Substitutions in a nanobody directed at a Hymenobacter DUF3858 domain-containing protein

The target was a DUF3858 domain-containing protein from an unclassified Hymenobacter, or possibly one domain of it.

Target sequence: MDFGALTDEVNQVTLTLPAGYVVEEMPKPIVVELPDNGGRFLYSISPGENSLQIISRLNLRKAVYSAEEYAALRDFYSRLMAKQAEQIVLKKKS

Starting nanobody sequence: QVQLQESGGGLVQAGGSLRLSCAASGRTVSSLNIGWFRQAPGKEREFVATIVGGSGITYYTDSVKGRFTISRDNAKNTVYLQMNSLKPDDTAVYYCAARPASYFGMLSEKDAEYWGQGTQVTVSS

Co-folded model of the target and the binder:
Amino acid sequence: MDFGALTDEVNQVTLTLPAGYVVEEMPKPIVVELPDNGGRFLYSISPGENSLQIISRLNLRKAVYSAEEYAALRDFYSRLMAKQAEQIVLKKKS
Amino acid sequence: QVQLQESGGGLVQAGGSLRLSCAASGRTVSSLNIGWFRQAPGKEREFVATIVGGSGITYYTDSVKGRFTISRDNAKNTVYLQMNSLKPDDTAVYYCAARPASYFGMLSEKDAEYWGQGTQVTVSS
């Protein structure tokens, strides 16, 4: 698999909760790594006072991956997509 | 001027599925915090699900957890609400609502600047 260039995508956001709502459920943090220091995906979501802080980083350390690395890449992206599909659930106060 | 047009509402039996669409014009959906609110007869309008512009972060009210999924299609400039395992309690007029994207806040009813006309969803037992 060929990415053309090294990837280092960092996203950090802080979101104020809607008035009258609290967080009921949120995704748990995860770190997923490729073998041989080939890449890393970090996802973290933390509650604050009436806010959520969300940090994600996708780092791919190779531009080209071999056919032998394909199973590890498929698993890596499968876990990334599964984490991204987990829901943040809010509940109305009272 | 942003305009929102809902479609996809209707009558469905409990356990069934529907997909609502909210077609936006005037701005790209990726530049909007956009989502769905609903109002059942005799009740206040409530938050259902929202997708944050730029980041694509989604969040949901507890009563739809695991059953509803919000998504967007930037090419069609449309936001979808996939509603599965529908219950009679999901019966309501569903509204698409939006405001320009912000790093400081999630979409709330009082912060919404743009509203669609609503589409009726009726779930029979």
């Amino acid at each position: 698999m060929d990415f053309g260039a090294l990837t280092d995508e960092v996203n950090q956001v802080t979101l104020t909760l809607p008035a009258g709502y609290v967080v009921e459920e949120m995704p748990k943090p995860i770190v997923v790594e490729l073998p041989d220091n080939g890449g890393r995906f970090l996802y973290s979501i933390s509650p604050g006072e009436n806010s959520l802080q969300i940090i994600s980083r996708l780092n791919l350390r190779k531009a080209v991956y071999s056919a032998e690395e394909y199973a590890a890449l498929r698993d890596f992206y499968s876990r990334l997509m599964a984490k991204q599909a987990e829901q943040i659930v809010l509940k109305k106060k009272s | 001027q942003v305009q929102l047009q809902e479609s996809g509402g209707g009558l469905v039996q409990a356990g069934g599925s529907l997909r609502l669409s909210c077609a936006a014009s005037g701005r790209t959906v990726s530049s909007l915090n956009i989502g769905w609110f609903r109002q059942a007869p005799g009740k206040e309008r409530e938050f259902v699900a929202t997708i944050v512009g730029g980041s694509g972060i989604t969040y949901y009210t507890d009563s739809v957890k695991g059953r509803f999924t919000i998504s967007r299609d930037n090419a069609k400039n449309t936001v979808y609400l996939q509603m599965n395992s529908l219950k009679p309690d999901d019966t309501a007029v569903y509204y698409c609502a939006a405001r320009p994207a912000s790093y400081f806040g999630m979409l709330s009813e009082k912060d919404a600047e743009y509203w669609g006309q609503g589409t009726q969803v009726t779930v029979s037992s």

Every structure and outcome described here reflects a computational prediction of the interface, and none was measured in the laboratory.

The first step changed tyrosine 59 to phenylalanine in the nanobody's CDR2, where the tyrosine rested against target Ile88 and Leu90. The substitution was predicted to reduce binding, and the starting design remained the parent. Phe59 additionally reached target Leu15 and Leu52, while binder Met106 exchanged its contact with target Leu17 for one with Leu90. Backbone hydrogen bonds from binder Gly66 and Phe68 to target Gln87 disappeared, a loss that may have outweighed the added nonpolar contact.

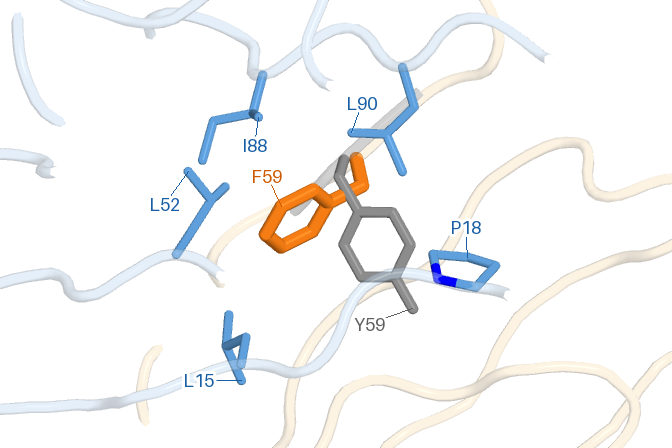
Tyrosine 59 to phenylalanine, with the old side chain in gray, the new one in orange and target Leu15, Pro18, Leu52, Ile88 and Leu90 in blue. In every panel, a dashed line is a polar contact in that particular model; some don't hold up in repeat predictions, and the text doesn't count them.

The second step changed methionine 106 to histidine in CDR3. The methionine lay against target Leu15, Leu17 and Pro18 and shared a backbone hydrogen bond with Thr16. This hurt predicted binding severely, and the parent was kept. The variant could not be placed reliably on the target, perhaps because, in this parent, a polar ring could not replace a flexible hydrophobic chain.

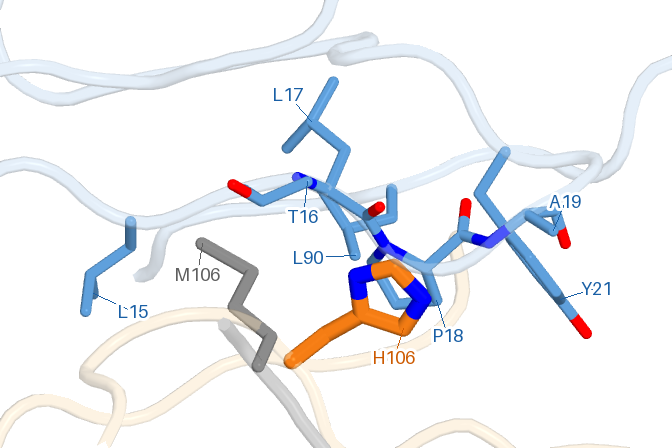
Methionine 106 to histidine, overlaid on the parent's pose near target Leu15, Thr16, Leu17 and Pro18.

The third step changed lysine 110 to glutamate, at a CDR3 position with no persistent target contact. The variant's computed affinity seemed about the same as the parent's, and it was not adopted. The glutamate also stayed clear of the target, which probably explains why reversing the charge mattered so little.

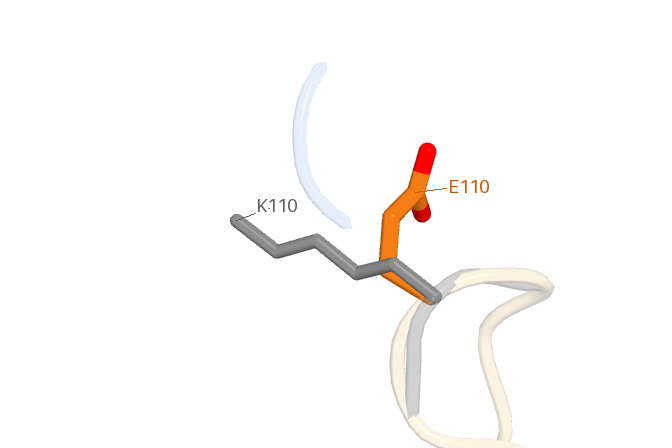
Lysine 110 to glutamate, with no target residue near enough to be drawn.

The fourth step combined serine 102 to glutamine, phenylalanine 104 to tryptophan and methionine 106 to phenylalanine, all in CDR3. Ser102 had no stable partner, whereas Phe104 and Met106 bonded through their backbones to target Thr16, and Met106 also covered target Leu15, Leu17 and Pro18. The prediction was a large reduction in binding, so the parent stood. No dependable complex emerged. The larger side chains may have crowded the loop, although their effects could not be separated.

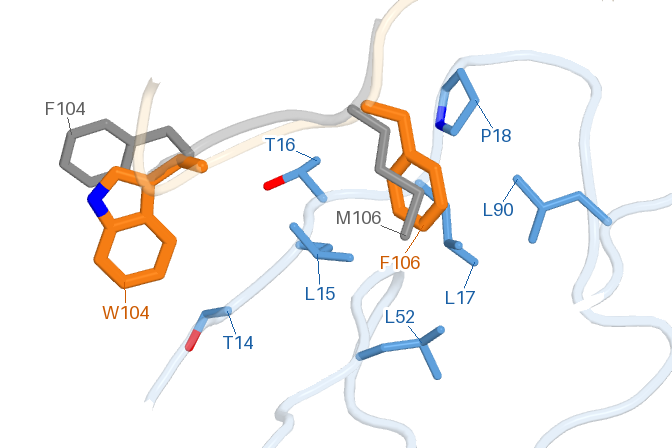
Methionine 106 to phenylalanine and phenylalanine 104 to tryptophan, beside target Thr14 through Pro18, Leu52 and Leu90.

The fifth step changed only phenylalanine 104 to isoleucine, at a binder residue that engaged target Thr16 through backbone hydrogen bonds. Modelled binding suffered greatly, and the substitution was dropped. The variant had no well-defined placement. A side chain branched close to the main chain may have disfavored the loop shape that presented those bonds.

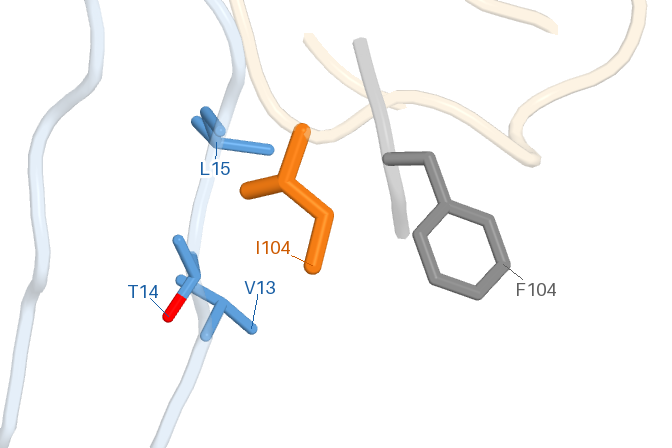
Phenylalanine 104 to isoleucine, overlaid on the parent's pose beside target Val13, Thr14 and Leu15.

The sixth step changed serine 102 to lysine, where the binder's serine had made no lasting contact. Predicted affinity appeared far lower than that of the parent, which was retained. The orientation of the variant was uncertain, and the parent's contacts did not explain the loss.

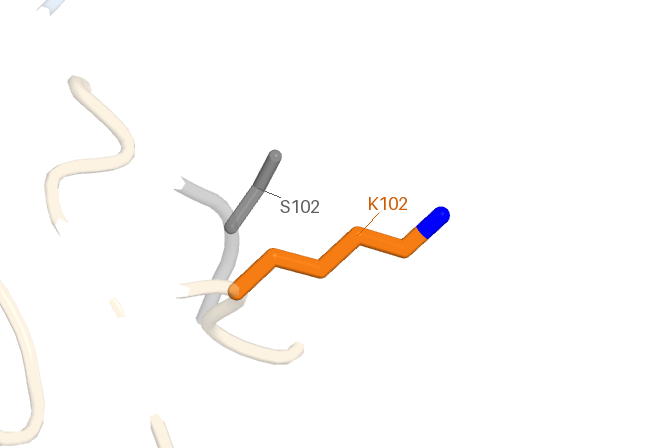
Serine 102 to lysine, overlaid on the parent's pose, with no target residue close enough to show.

The seventh step joined tyrosine 59 to aspartate, tyrosine 103 to tryptophan and glycine 105 to asparagine in one nanobody variant. Tyr59 had contacted target Ile88 and Leu90, Tyr103 had leaned on target Val13, and Gly105 had grazed target Thr16. The set was predicted to reduce binding sharply and was discarded. No reliable interface formed. A carboxylate beside two aliphatic side chains was one plausible cause, but it was not tested alone.

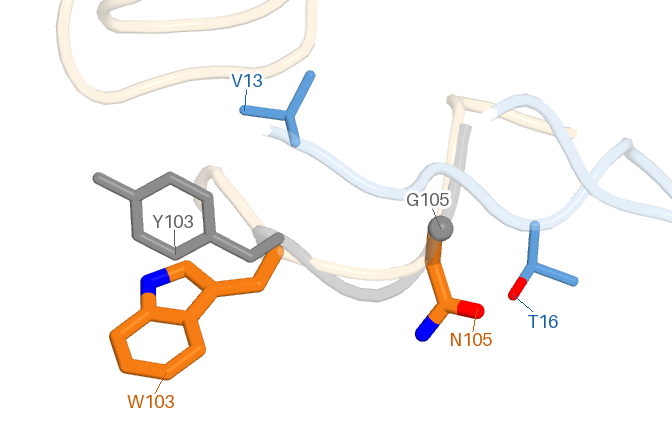
Tyrosine 103 to tryptophan and glycine 105 to asparagine, overlaid on the parent's pose with target Val13 and Thr16.

The eighth step changed the binder's tyrosine 59 to threonine, tyrosine 103 to tryptophan and leucine 107 to glutamate. On the target, the first had touched Ile88 and Leu90, the second Val13, and the third, faintly, Pro18. Together they badly hurt expected binding, leaving the parent in place. The complex was poorly defined, possibly because polar groups now faced nonpolar surface, though the tryptophan could also have contributed.

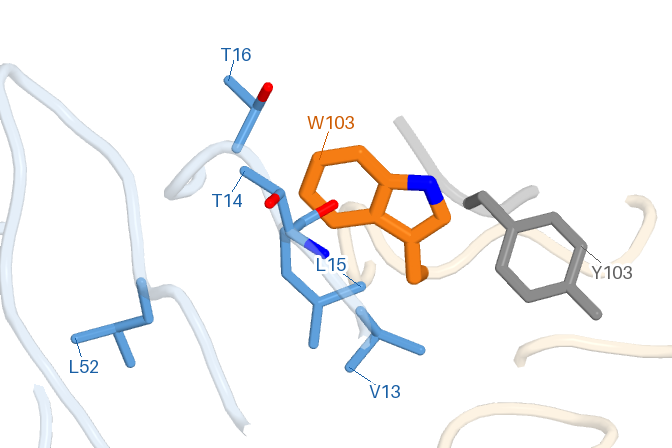
Tyrosine 103 to tryptophan, overlaid on the parent's pose near target Val13 through Thr16 and Leu52.

The ninth step changed tyrosine 103 to proline, removing the CDR3 ring that lay against target Val13. The variant's predicted affinity was higher, and it became the parent. Pro103 only brushed target Thr14, so added packing was an unlikely explanation. Proline restricts backbone rotation, and it may have held the loop in a shape suited to the neighboring target strand.

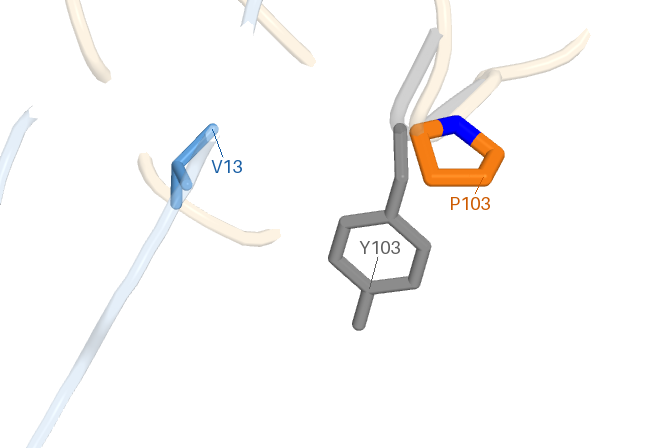
Tyrosine 103 to proline, beside target Val13.

The tenth step introduced isoleucine 57 to lysine, glycine 105 to glutamine and methionine 106 to tryptophan into the new parent. Ile57, in CDR2, sat against target Val13, Leu15 and Ile54, and Gly105 skimmed target Leu15 and Thr16. Met106 contacted target Leu15, Leu17, Pro18 and Leu52 and paired with the Thr16 backbone. A large reduction in binding was predicted, and none of the three was kept. No trustworthy arrangement was found, and either a buried charge or the added bulk could have been responsible.

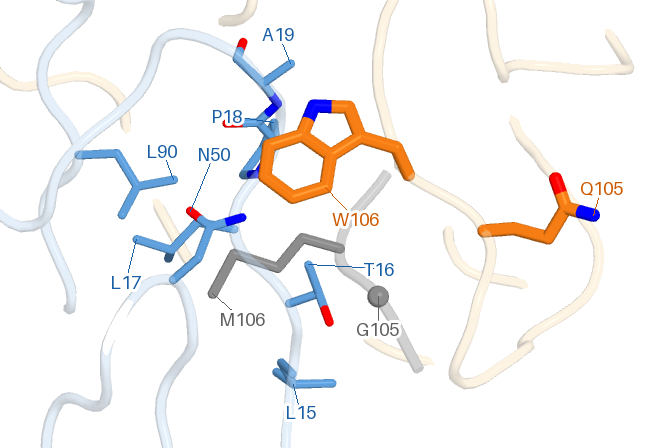
Methionine 106 to tryptophan and glycine 105 to glutamine, overlaid on the parent's pose near target Leu15 through Ala19, Asn50 and Leu90.

The eleventh step combined threonine 58 to alanine, phenylalanine 104 to tyrosine and serine 108 to aspartate. These binder residues had, respectively, lightly touched target Ile88, formed backbone hydrogen bonds with Thr16 and rested on Pro18. The combination strongly impaired modelled binding and was set aside. It yielded no settled complex. A charge beside the target's proline ring may have been unfavorable, but no single substitution could be blamed.

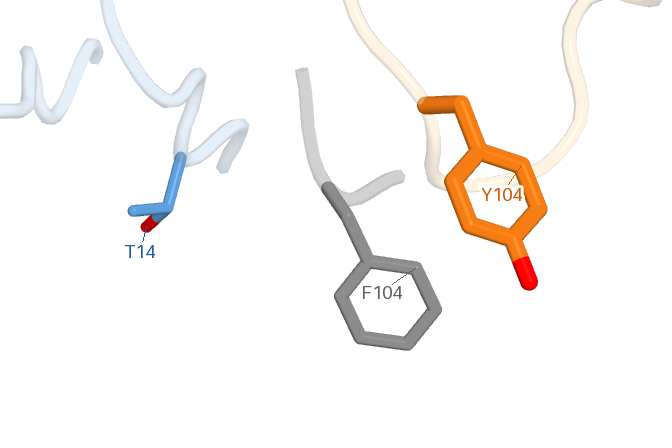
Phenylalanine 104 to tyrosine, overlaid on the parent's pose beside target Thr14.

The twelfth step changed the binder's proline 103 to aspartate, at a position in only marginal contact with target Thr14. Computed affinity seemed far below the parent's, so the proline stayed. The variant could not be positioned with confidence, consistent with the loop having lost a useful restraint.

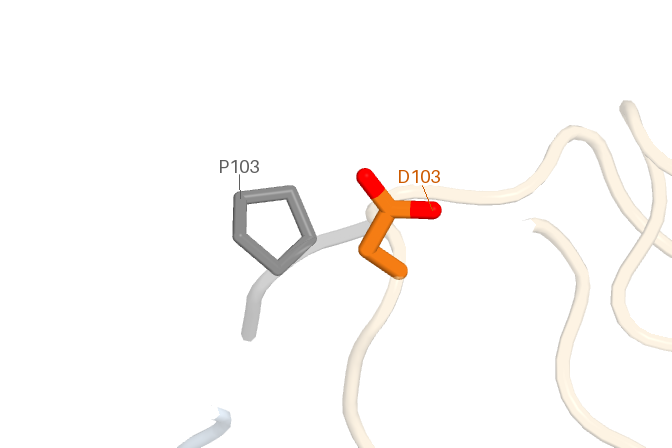
Proline 103 to aspartate, overlaid on the parent's pose, with no target residue within drawing range.

The thirteenth step changed isoleucine 57 to phenylalanine, where CDR2 met target Val13, Leu15 and Ile54. It was predicted to reduce binding greatly and was not carried forward. No reliable placement resulted. Since both residues are hydrophobic, the size or flat shape of the ring was the likelier difficulty.

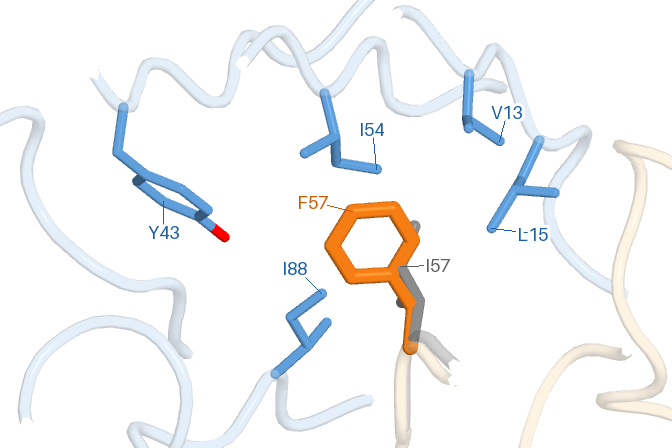
Isoleucine 57 to phenylalanine, overlaid on the parent's pose among target Val13, Leu15, Tyr43, Ile54 and Ile88.

The fourteenth step changed serine 55 to aspartate, at a CDR2 residue that just reached target Val13. This did considerable harm to predicted binding, and the parent was unchanged. The bound arrangement became uncertain, perhaps because a carboxylate is costly to strip of water beside a nonpolar side chain.

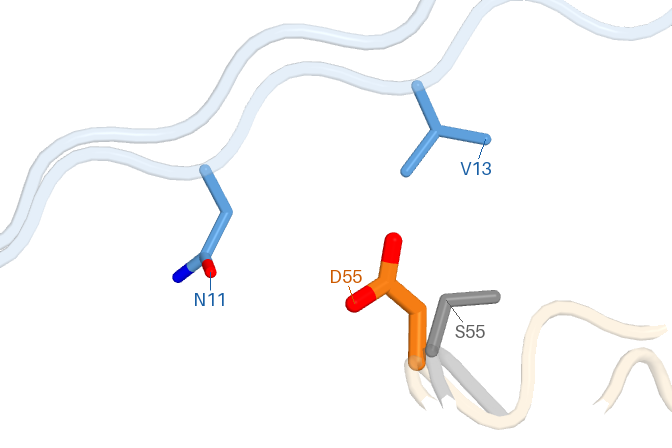
Serine 55 to aspartate, overlaid on the parent's pose near target Asn11 and Val13.

The fifteenth step changed the binder's tyrosine 59 to serine, removing the ring that covered target Ile88 and Leu90. Expected affinity was much lower than the parent's, and the variant was rejected. It lacked a credible docking geometry, presumably because serine was too small and polar to cover that surface.

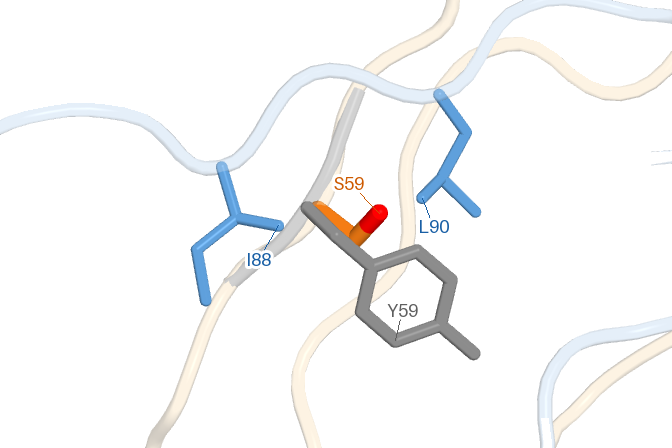
Tyrosine 59 to serine, overlaid on the parent's pose beside target Ile88 and Leu90.

The sixteenth step combined tyrosine 59 to phenylalanine, methionine 106 to histidine and serine 108 to glycine. In the parent, Tyr59 touched target Ile88 and Leu90, and Ser108 touched target Pro18. Met106 lay against target Leu15, Leu17, Pro18 and Leu52, with a backbone bond to Thr16. The combination was predicted to enhance binding, and it became the parent.

Phe59 kept the tyrosine's contacts and added target Leu15 and Leu52, while His106 rested on target Thr16 and Gly108 grazed Thr16 and Pro18. Binder Phe47 gained contact with target Pro18, binder Phe104 met target Thr14, and binder Thr58 paired with the backbone of target Ile88. In exchange, binder Ile57 left target Val13 and Leu15, and binder Gly66 lost its bond to target Gln87. Two of these substitutions had been unfavorable alone, so their effects apparently depended on each other, on Gly108 or on the inherited Pro103. One possibility is that removing the methionine left the patch around target Leu15 and Leu52 free for Phe59.

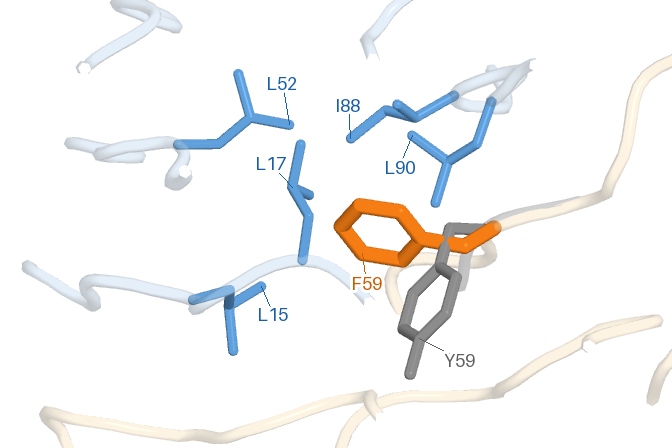
Tyrosine 59 to phenylalanine, among target Leu15, Leu17, Leu52, Ile88 and Leu90.

The seventeenth step changed phenylalanine 59 to tyrosine, returning a hydroxyl to the binder ring that contacted target Leu15, Leu52, Ile88 and Leu90. This hurt modelled binding severely, and Phe59 was kept. The tyrosine touched target Pro18 in place of Leu52, while binder Phe47 lost its contacts with target Pro18 and Leu90 and its backbone hydrogen bond to Tyr21. Binder Ile57 regained target Val13, and binder Gly66 and Phe68 again bonded to target Gln87, without compensating. In this background the hydroxyl probably kept the ring from settling into the hydrophobic patch.

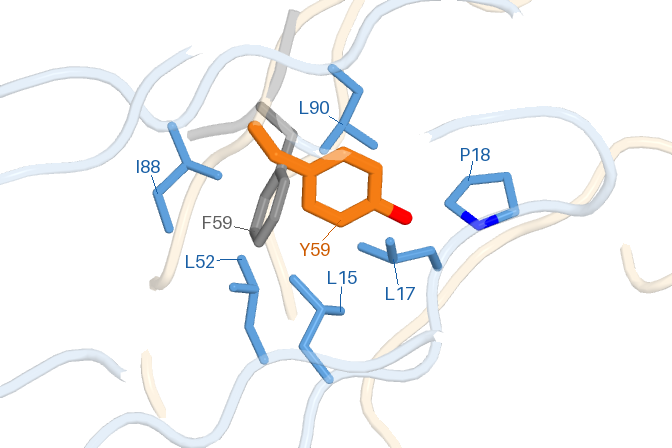
Phenylalanine 59 to tyrosine, among target Leu15, Leu17, Pro18, Leu52, Ile88 and Leu90.

The eighteenth step changed proline 103 to glycine, at a binder residue that by then shared a backbone hydrogen bond with target Thr14. The variant's predicted affinity appeared far lower, and the parent was retained. Glycine made the same bond, so the contacts did not account for the difference. Its flexibility may have made the loop more costly to order.

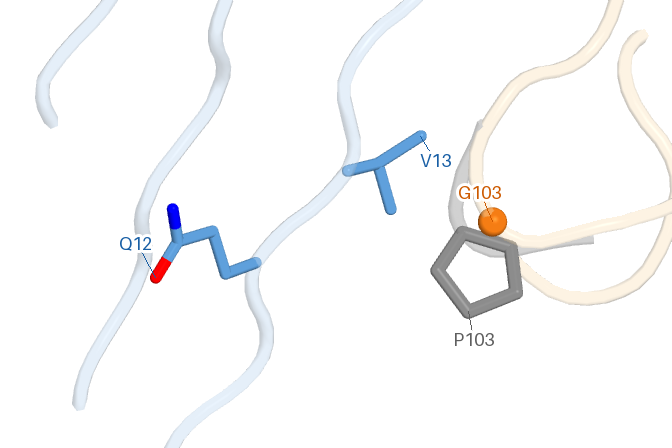
Proline 103 to glycine, near target Gln12 and Val13.

The best design was therefore that of the sixteenth step, carrying tyrosine 59 to phenylalanine, tyrosine 103 to proline, methionine 106 to histidine and serine 108 to glycine. Its predicted binding was far better than that of the starting nanobody, although confidence in the modelled interface was only moderate.

Final nanobody sequence: QVQLQESGGGLVQAGGSLRLSCAASGRTVSSLNIGWFRQAPGKEREFVATIVGGSGITFYTDSVKGRFTISRDNAKNTVYLQMNSLKPDDTAVYYCAARPASPFGHLGEKDAEYWGQGTQVTVSS

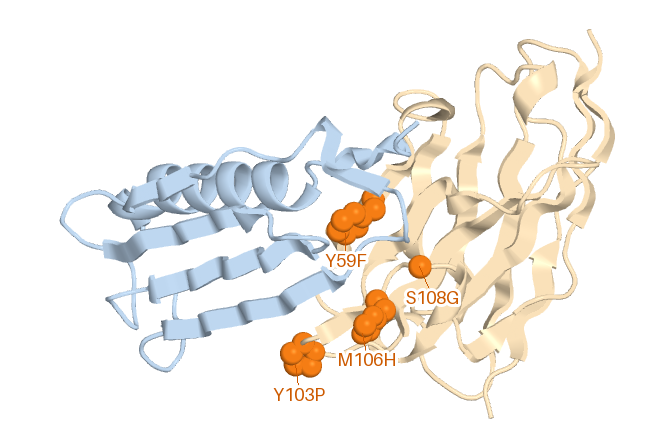
The whole final complex, with the target in pale blue, the binder in pale orange and the side chains that differ from the start as orange spheres.

Overall, the predictions favored a binder that paired its backbone with two target strands and covered the adjoining hydrophobic surface. Binder Pro103, Gly105 and Leu107 bonded along target Thr14 and Thr16, while binder Thr58, Tyr60 and Asp62 bonded along target Ile88 and Leu90. Nonpolar contact came from binder Phe59 on target Leu15, Leu52, Ile88 and Leu90, supported by binder Phe47, Val52, Ile57 and Leu107. Binder Lys65 formed a salt bridge with target Glu25, though its contribution was never tested.

The preferred binder side chains were a rigid proline at 103, an aliphatic isoleucine at 57, phenylalanine at 104 and an aromatic ring at 59. Phenylalanine surpassed tyrosine at 59 only alongside Pro103, His106 and Gly108, so the predictions supported keeping those four together. They disfavored small polar residues at 59, glycine or aspartate at 103, a larger ring at 57, aspartate at 55, lysine at 102 and combinations that added bulk to CDR3.